# Building a Minibinder for an Actinomycetes Restriction Endonuclease Type IV Mrr Domain-Containing Protein

Target, a restriction endonuclease type IV Mrr domain-containing protein from Actinomycetes: MWAARYASAAWDLPLGDVGPDVVNDRASRAQHEIDVMALGAGGRRGDVHAPIAMLGEAKSTNDLRTTSVLARLERIRAVLLARGLDAGSALLVLFSRAGFTADLVTAAAERDEVRLVDLDVLYDAAR

Starting binder, a minibinder of 63 residues and the first "current lead": MSFEKAMKTLKEILSGEIKDIEIVMAFLLGLMANKEILDRIMKDEEFKKMPEPVQKMFKNLKK

Computed backbone of the complex, before any changes:
């Protein structure tokens, strides 16, 4: 079940509903949990026409991110596209405080839609 | 989100007044969704005085 995030309303962001979701992959008979599914401006949970603006991994930010997380996000996007949802322009966002492996950094540099977000620099700067 | 609100929030994050990691991530998601505000922040003279790792991270948000 989707829930609107406080921050999108508080900052008047150009996003609709933001929150976790579960994506059913009928072909593999599996469910995929996604930490962040952000809809485009005005998008509401349940609106199959709403653009999906972002898919992201945001839990366990103390984990080192590897290419397996990127592959998982790509698989989720592919399932959404196969179901006719508007996920083709979604950004794939990975947050980490522990960093990213070199092969993930290389893979992201080749892809315009991938964002690697190092949270540690914000907290170190606050010192 | 206005430019003034975004800069205030960034300063509060850097000062430690905002520490909640979910709030910080939501703010960064919002900036990635609003390239005009992100561009304006990156041209701002106060931002250019911030630590270089912060400036580099913002370049990655825009990519």
């Amino acid at each position: 079940m989707w829930a609107a995030r406080y921050a999108s309303a508080a900052w008047d962001l150009p996003l609709g509903d933001v929150g976790p979701d579960v994506v059913n992959d009928r072909a593999s008979r599996a469910q995929h949990e996604i930490d962040v599914m952000a809809l485009g401006a005005g998008g509401r949970r349940g609106d199959v026409h709403a653009p999906i603006a972002m898919l992201g991994e945001a839990k366990s930010t103390n984990d080192l991110r590897t290419t397996s997380v990127l592959a998982r996000l790509e698989r989720i996007r592919a399932v959404l596209l196969a179901r006719g949802l508007d996920a083709g322009s979604a950004l794939l966002v990975l947050f980490s405080r522990a960093g990213f492996t070199a092969d993930l950094v290389t893979a992201a540099a080749e892809r315009d839609e991938v964002r690697l977000v190092d949270l540690d620099v914000l907290y170190d700067a606050a010192r | 989100m206005s430019f003034e609100k975004a800069m205030k929030t960034l300063k509060e994050i850097l000062s430690g007044e905002i520490k909640d990691i979910e709030i910080v991530m939501a703010f960064l998601l919002g900036l990635m969704a609003n390239k005009e505000i992100l561009d304006r922040i990156m041209k701002d003279e106060e931002f250019k005085k911030m630590p270089e790792p912060v400036q580099k991270m913002f370049k990655n948000l825009k990519k």

Every structure and every outcome below is computed, coming from the interface score of a structure prediction model, and no experiment has confirmed any of them.

## Trial 1: Leu14→Phe and Pro53→Ala

Problem: Leu14, in binder helix 1, lies against target Leu122, and its backbone hydrogen-bonds with the backbone of target Ala126. Pro53, in helix 5, rests on target Val121. What happens when Leu14 becomes the larger, aromatic Phe and Pro53 becomes the smaller Ala?

Solution: The calculation sees no real difference, so the current lead stays as it is. Phe14 keeps no lasting contact with the target, while Ala53 still touches Val121, now joined there by binder Val54. That new contact may offset what is lost at position 14.

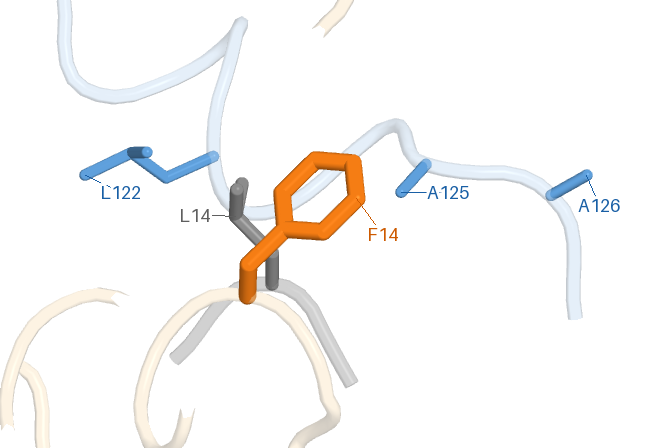
Close-up of Leu14→Phe, with the old side chain in gray, the new one in orange and target residues Leu122, Ala125 and Ala126 in blue. The close-ups each come from a single predicted structure, whose polar contacts are dashed; a bond that most other predictions lack is treated as absent in the text.

## Trial 2: Lys5→Tyr and Ser15→Thr

Problem: Both positions are in helix 1. Lys5 lies along target Trp11, and Ser15 only grazes target Ala126. Does an aromatic ring at 5, with one extra methyl group at 15, change the prediction?

Solution: Hardly at all; the modelled interface holds level and the current lead is kept. Tyr5 covers the same Trp11, and Thr15 makes no lasting contact. One likely reason is that Tyr5 replaces a contact without adding a new one.

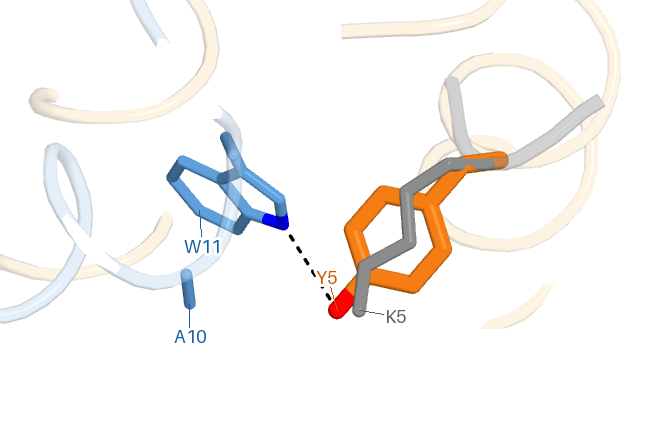
Close-up of Lys5→Tyr beside target residues Ala10 and Trp11.

## Trial 3: Lys19→Ser and Glu22→Arg

Problem: Lys19, in the loop before helix 2, hydrogen-bonds to target Tyr123 through its backbone. Glu22, in helix 2, has no settled partner on the target. How does the model judge a short polar Ser at 19 and a reversed charge at 22?

Solution: It rates the variant about even with the current lead, which remains unchanged. Ser19 keeps the backbone hydrogen bond, as might be expected of a contact that doesn't rely on the side chain. Arg22 now lies against target Trp2, with no clear predicted benefit.

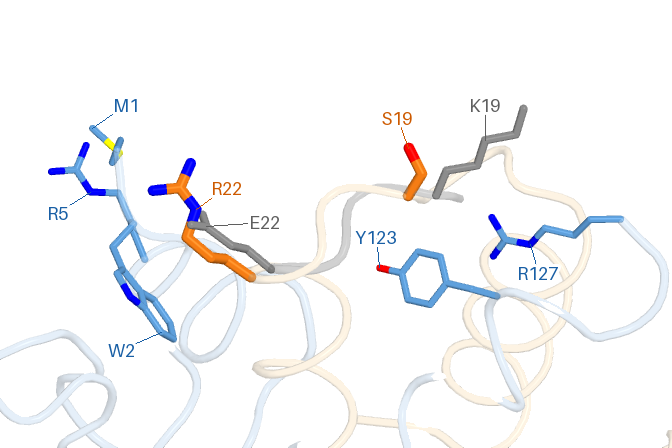
Close-up of Glu22→Arg and Lys19→Ser, with target residues Met1, Trp2, Arg5, Tyr123 and Arg127.

## Trial 4: Ile21→Glu and Met32→Leu

Problem: Both residues are in helix 2. Ile21 sits against target Thr61, Arg97 and Leu119; Met32 touches target Val93 and Arg115. What follows when 21 gains a negative charge and 32 trades one greasy side chain for another?

Solution: The modelled interface improves, and both mutations carry forward into the new current lead. Glu21 forms a salt bridge with Arg97 and a hydrogen bond to Thr61, while still touching Leu119. Leu32 keeps its neighbors and adds target Met54. Opposite charges at 21 and Arg97 probably help, but the two mutations aren't separated.

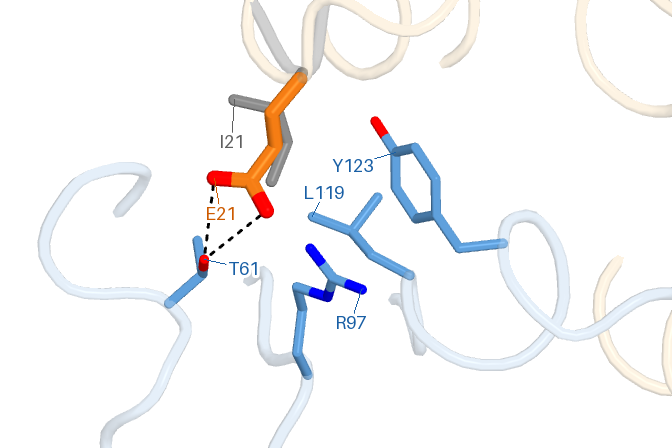
Close-up of Ile21→Glu, with target residues Thr61, Arg97, Leu119 and Tyr123.

## Trial 5: Lys5→Ile and Ala33→Ile

Problem: Lys5 still lies along target Trp11. Ala33, near the end of helix 2, touches target Leu15. Can two greasy, branched side chains do more here?

Solution: This variant is less likely to bind, by the model, and the current lead stands. Ile5 keeps Trp11, and Ile33 reaches target Pro14, Leu15 and Met54. Yet Lys19 loses its backbone hydrogen bond to Tyr123, and Glu21 its salt bridge with Arg97. Ile33 may be too bulky for its spot, though Ile5 could share the blame.

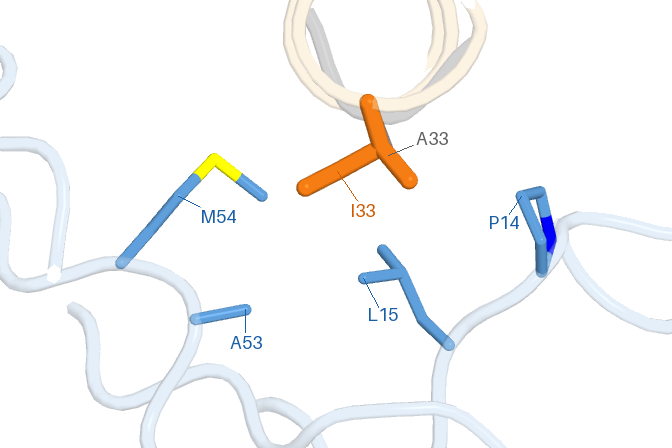
Close-up of Ala33→Ile, with target residues Pro14, Leu15, Ala53 and Met54.

## Trial 6: Glu21→Thr and Ala33→Trp

Problem: Glu21 holds target Arg97 by a salt bridge and Thr61 by a hydrogen bond. Ala33 touches target Leu15. What if 21 becomes a neutral Thr and 33 takes the largest side chain of all?

Solution: The calculation strongly disfavors the pair, and the current lead is retained. Thr21 hydrogen-bonds to target Tyr123 but has no charge to offer Arg97. Trp33 touches five target residues: Pro14, Leu15, Ala53, Met54 and Leu91. Meanwhile, binder Met1 loses its backbone hydrogen bond with target Asp12. Lost charge and added bulk are both plausible causes.

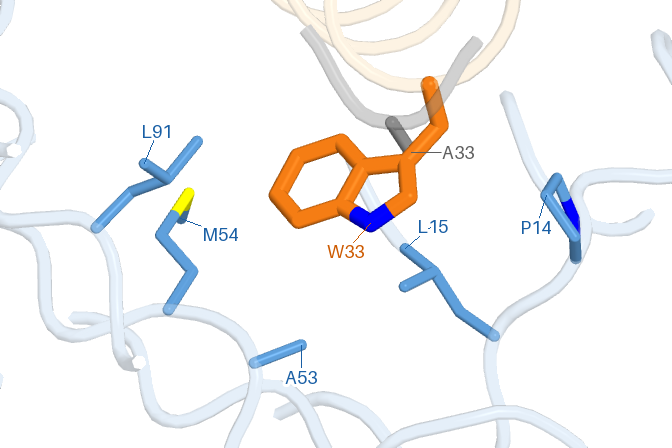
Close-up of Ala33→Trp, with target residues Pro14, Leu15, Ala53, Met54 and Leu91.

## Trial 7: Val24→Ile and Met25→Ile

Problem: In the middle of helix 2, Val24 just brushes target Leu119, Leu122 and Tyr123, while Met25 lies against target Ala58, Phe95 and Leu119. Does Ile suit both places?

Solution: Yes, by the model: a predicted gain, and both mutations join the current lead. Ile24 now rests firmly on Tyr123, and Ile25 keeps all three of Met25's neighbors. The slightly larger side chain at 24 probably fills its greasy surroundings better, although the trial can't say how much each mutation contributes.

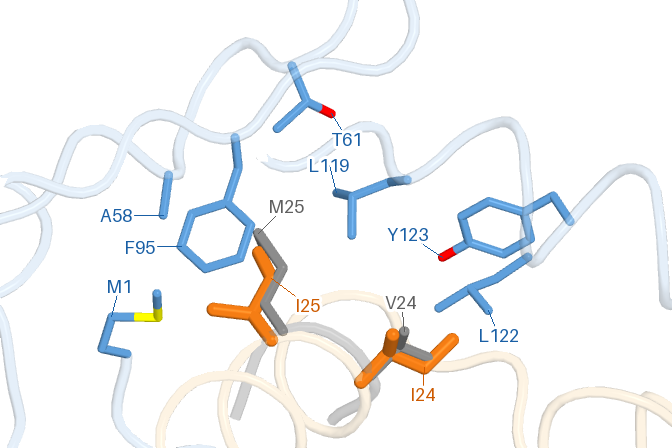
Close-up of Met25→Ile and Val24→Ile, with target residues Met1, Ala58, Thr61, Phe95, Leu119, Leu122 and Tyr123.

## Trial 8: Lys19→Arg and Ile23→Thr

Problem: Lys19 again offers its backbone to target Tyr123. Ile23, in helix 2, lies against target Trp11. How much depends on having Lys at 19 and a fully greasy side chain at 23?

Solution: Little, it seems, since the variant comes out roughly level and the current lead is unchanged. Arg19 keeps the backbone hydrogen bond, and Thr23 still touches Trp11. Thr has a methyl group of its own, which may be enough for that contact.

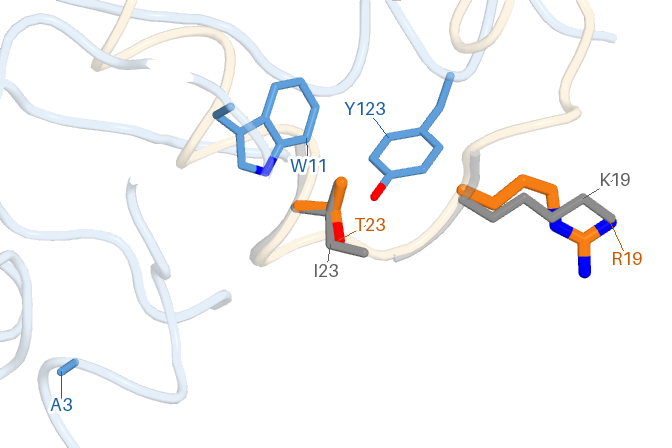
Close-up of Ile23→Thr and Lys19→Arg, with target residues Ala3, Trp11 and Tyr123.

## Trial 9: Thr9→Ser and Leu61→Tyr

Problem: Thr9, in helix 1, touches target Trp11. Leu61, in helix 5, lies against target Val117 and hydrogen-bonds to target Arg115 through its backbone. What do a smaller Ser and a larger, aromatic Tyr do?

Solution: The modelled interface deteriorates badly, so neither mutation is kept. Ser9 gains a hydrogen bond to Trp11, and Tyr61 repeats both of Leu61's contacts. Elsewhere, Lys19 loses its backbone hydrogen bond to Tyr123, and Lys63 no longer rests on Arg115. These changes don't fully explain so large a drop.

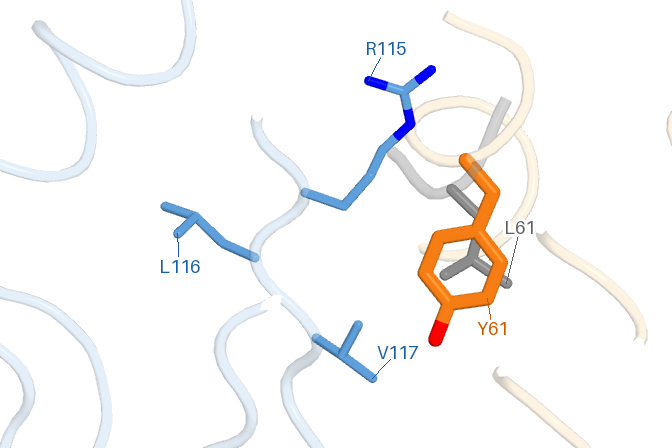
Close-up of Leu61→Tyr, with target residues Arg115, Leu116 and Val117.

## Trial 10: Lys19→Thr and Ala26→Asn

Problem: Lys19 contributes its backbone hydrogen bond to target Tyr123. Ala26, in helix 2, touches only target Ala4. What does a longer, polar side chain at 26 do, alongside Thr at 19?

Solution: The calculation favors this variant, which becomes the current lead with both mutations. Thr19 keeps the backbone hydrogen bond. Asn26 lies against target Tyr6 and Trp11, Glu21 moves its hydrogen bond from Thr61 to Ser60, and Glu22 forms a salt bridge with target Arg5. The longer reach of Asn26 may help, but no trial tests it alone.

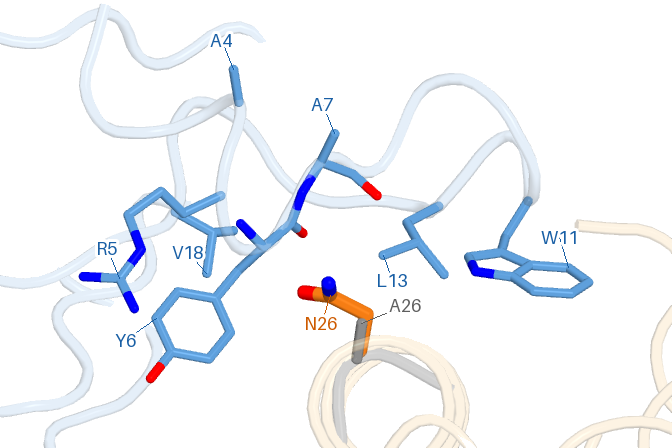
Close-up of Ala26→Asn, with target residues Ala4, Arg5, Tyr6, Ala7, Trp11, Leu13 and Val18.

## Trial 11: Glu21→Arg and Ile23→Val

Problem: Glu21 now hydrogen-bonds to target Ser60 and touches Leu119. Ile23 rests on target Trp11. Can a positive charge replace the negative one while 23 gets slightly shorter?

Solution: The model predicts a loss, and the current lead holds. Arg21 hydrogen-bonds to the backbone of target Ala58 and touches Ser60 and Leu119; Val23 touches Tyr6 as well as Trp11. With contacts this full, charge is the likelier issue, since target Arg97 is also positive and lies near this site.

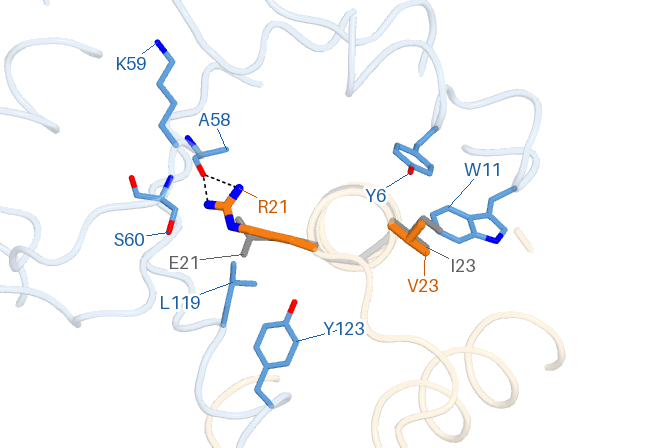
Close-up of Glu21→Arg and Ile23→Val, with target residues Tyr6, Trp11, Ala58, Lys59, Ser60, Leu119 and Tyr123.

## Trial 12: Glu21→Ala and Pro51→Arg

Problem: Glu21 has the same two partners, Ser60 and Leu119. Pro51, in a loop, only skims target Ala125. What happens if 21 loses its polar group and 51 gains a long, charged one?

Solution: Binding becomes much less likely, by the model, and the current lead stays. Ala21 keeps only a backbone hydrogen bond to Tyr123, while Arg51 lies against Ala125. Glu22 also loses its salt bridge with Arg5. Ala can't replace the side-chain hydrogen bond of Glu, a probable part of the loss.

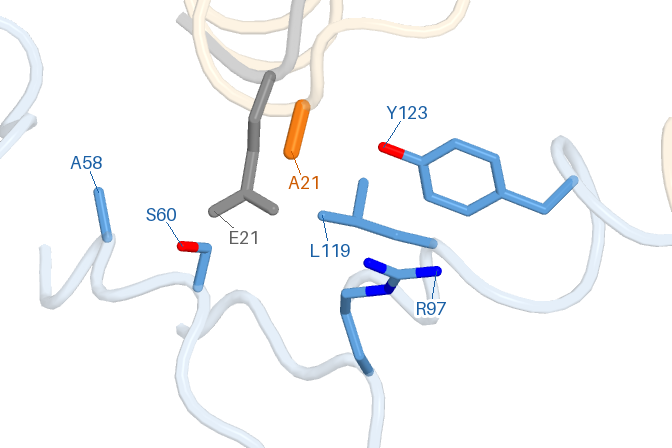
Close-up of Glu21→Ala, with target residues Ala58, Ser60, Arg97, Leu119 and Tyr123.

## Trial 13: Met1→Lys and Leu32→Tyr

Problem: Met1 covers target Trp11 and Leu13, and pairs backbone to backbone with Asp12. Leu32 touches target Met54, Val93 and Arg115. Will these places take a charge and a polar ring?

Solution: The calculation turns sharply against them, and the current lead is untouched. Lys1 has no lasting contact left, and Tyr32 gives up Arg115. Charge at 1 probably suits the greasy Trp11 and Leu13 poorly, but the share of each mutation is unknown.

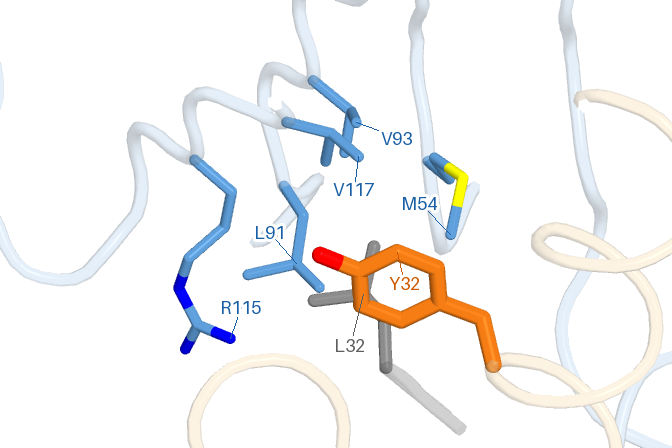
Close-up of Leu32→Tyr, with target residues Met54, Leu91, Val93, Arg115 and Val117.

## Trial 14: Leu14→Lys and Ile24→Asn

Problem: Leu14 now only skims target Leu122, Ala125 and Ala126, and Ile24 rests on target Tyr123. Do polar side chains work in either place?

Solution: A large predicted loss follows, and the current lead remains. Lys14 lies against Leu122 and Ala125, and Asn24 hydrogen-bonds to Tyr123, but Thr19 loses its own backbone hydrogen bond there. Polar groups set among greasy neighbors are a likely cause.

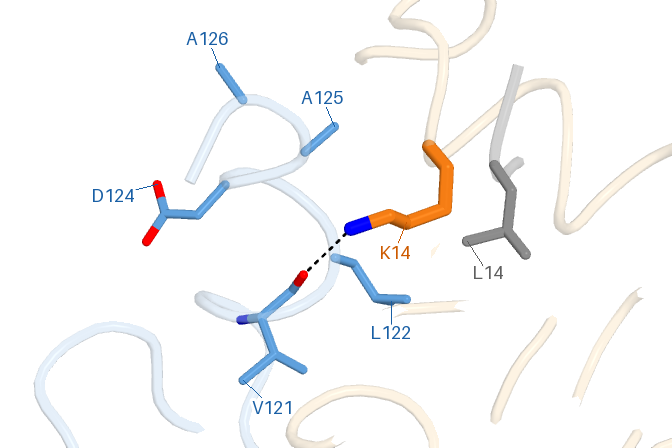
Close-up of Leu14→Lys, with target residues Val121, Leu122, Asp124, Ala125 and Ala126.

## Trial 15: Glu21→Leu and Leu61→Gln

Problem: Glu21 hydrogen-bonds to target Ser60; Leu61 touches Val117 and offers its backbone to Arg115. What if the polar residue turns greasy and the greasy one polar?

Solution: The modelled interface deteriorates greatly, and the current lead is kept. The model doesn't settle on a placement for this variant, so its contacts can't be read. Leu can't make Glu's side-chain hydrogen bond, which may matter.

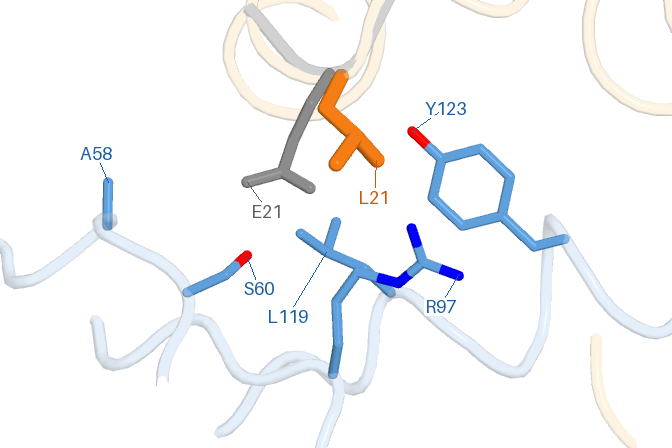
Close-up of Glu21→Leu, with the variant laid onto the earlier design's pose and target residues Ala58, Ser60, Arg97, Leu119 and Tyr123.

## Trial 16: Leu10→Met and Leu29→Phe

Problem: Leu10, in helix 1, skims target Leu122. Leu29, in helix 2, lies against target Val36 and Phe95. Is there room for a longer Met and a broader Phe?

Solution: The model rates the pair far less likely to bind, and the current lead stays. Met10 still skims Leu122, and Phe29 adds Met54 and Val93 to its neighbors. However, Glu22 loses Arg5, Leu28 loses Leu122, and Met57 loses Val121. Phe29 may be too large here.

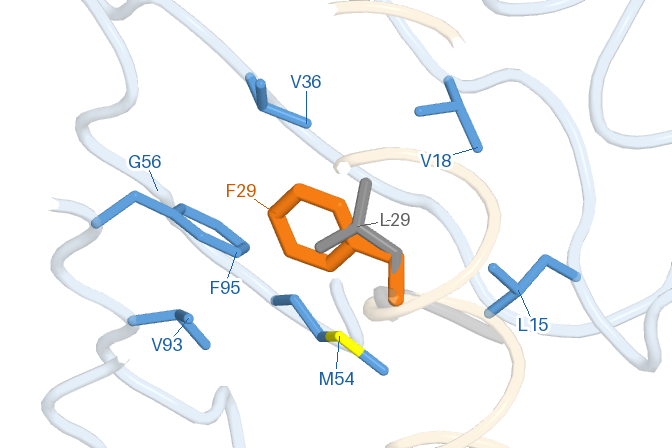
Close-up of Leu29→Phe, with target residues Leu15, Val18, Val36, Met54, Gly56, Val93 and Phe95.

## The final design

The lead from trial 10 is the overall best, with a large predicted gain over the start. It carries Lys19→Thr, Ile21→Glu, Val24→Ile, Met25→Ile, Ala26→Asn and Met32→Leu.

Final binder: MSFEKAMKTLKEILSGEITDEEIIINFLLGLLANKEILDRIMKDEEFKKMPEPVQKMFKNLKK

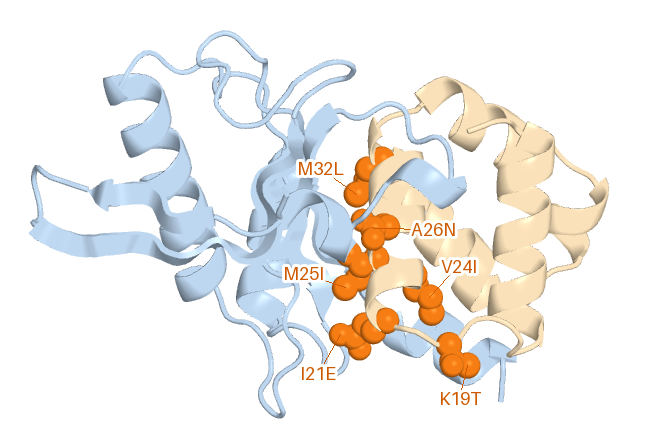
The whole final complex, with the target in pale blue, the binder in pale orange and the side chains that differ from the start as orange spheres.

## What this target wants from a binder

Helix 2 carries most of the modelled interface. The predictions favor greasy, mid-sized side chains at 24, 25, 28, 29 and 32, facing target residues such as Val93, Phe95, Leu119 and Tyr123. Position 33 seems to want a small Ala, since both larger replacements lose, each with a partner mutation.

Position 21 favors Glu, near Ser60, Thr61 and Arg97: Thr, Arg, Ala and Leu all fare worse there, though never tested alone. Around Trp11, the best design uses Met1, Thr9, Ile23 and Asn26, and 23 tolerates Thr. Leu61 appears worth keeping beside Val117. Position 19 works through its backbone, so its side chain looks fairly free.

The predictions advise against polar or charged groups in greasy spots, and against judging a mutation by its contacts alone: Trp33 and Phe29 both touch more of the target, in variants that score far worse.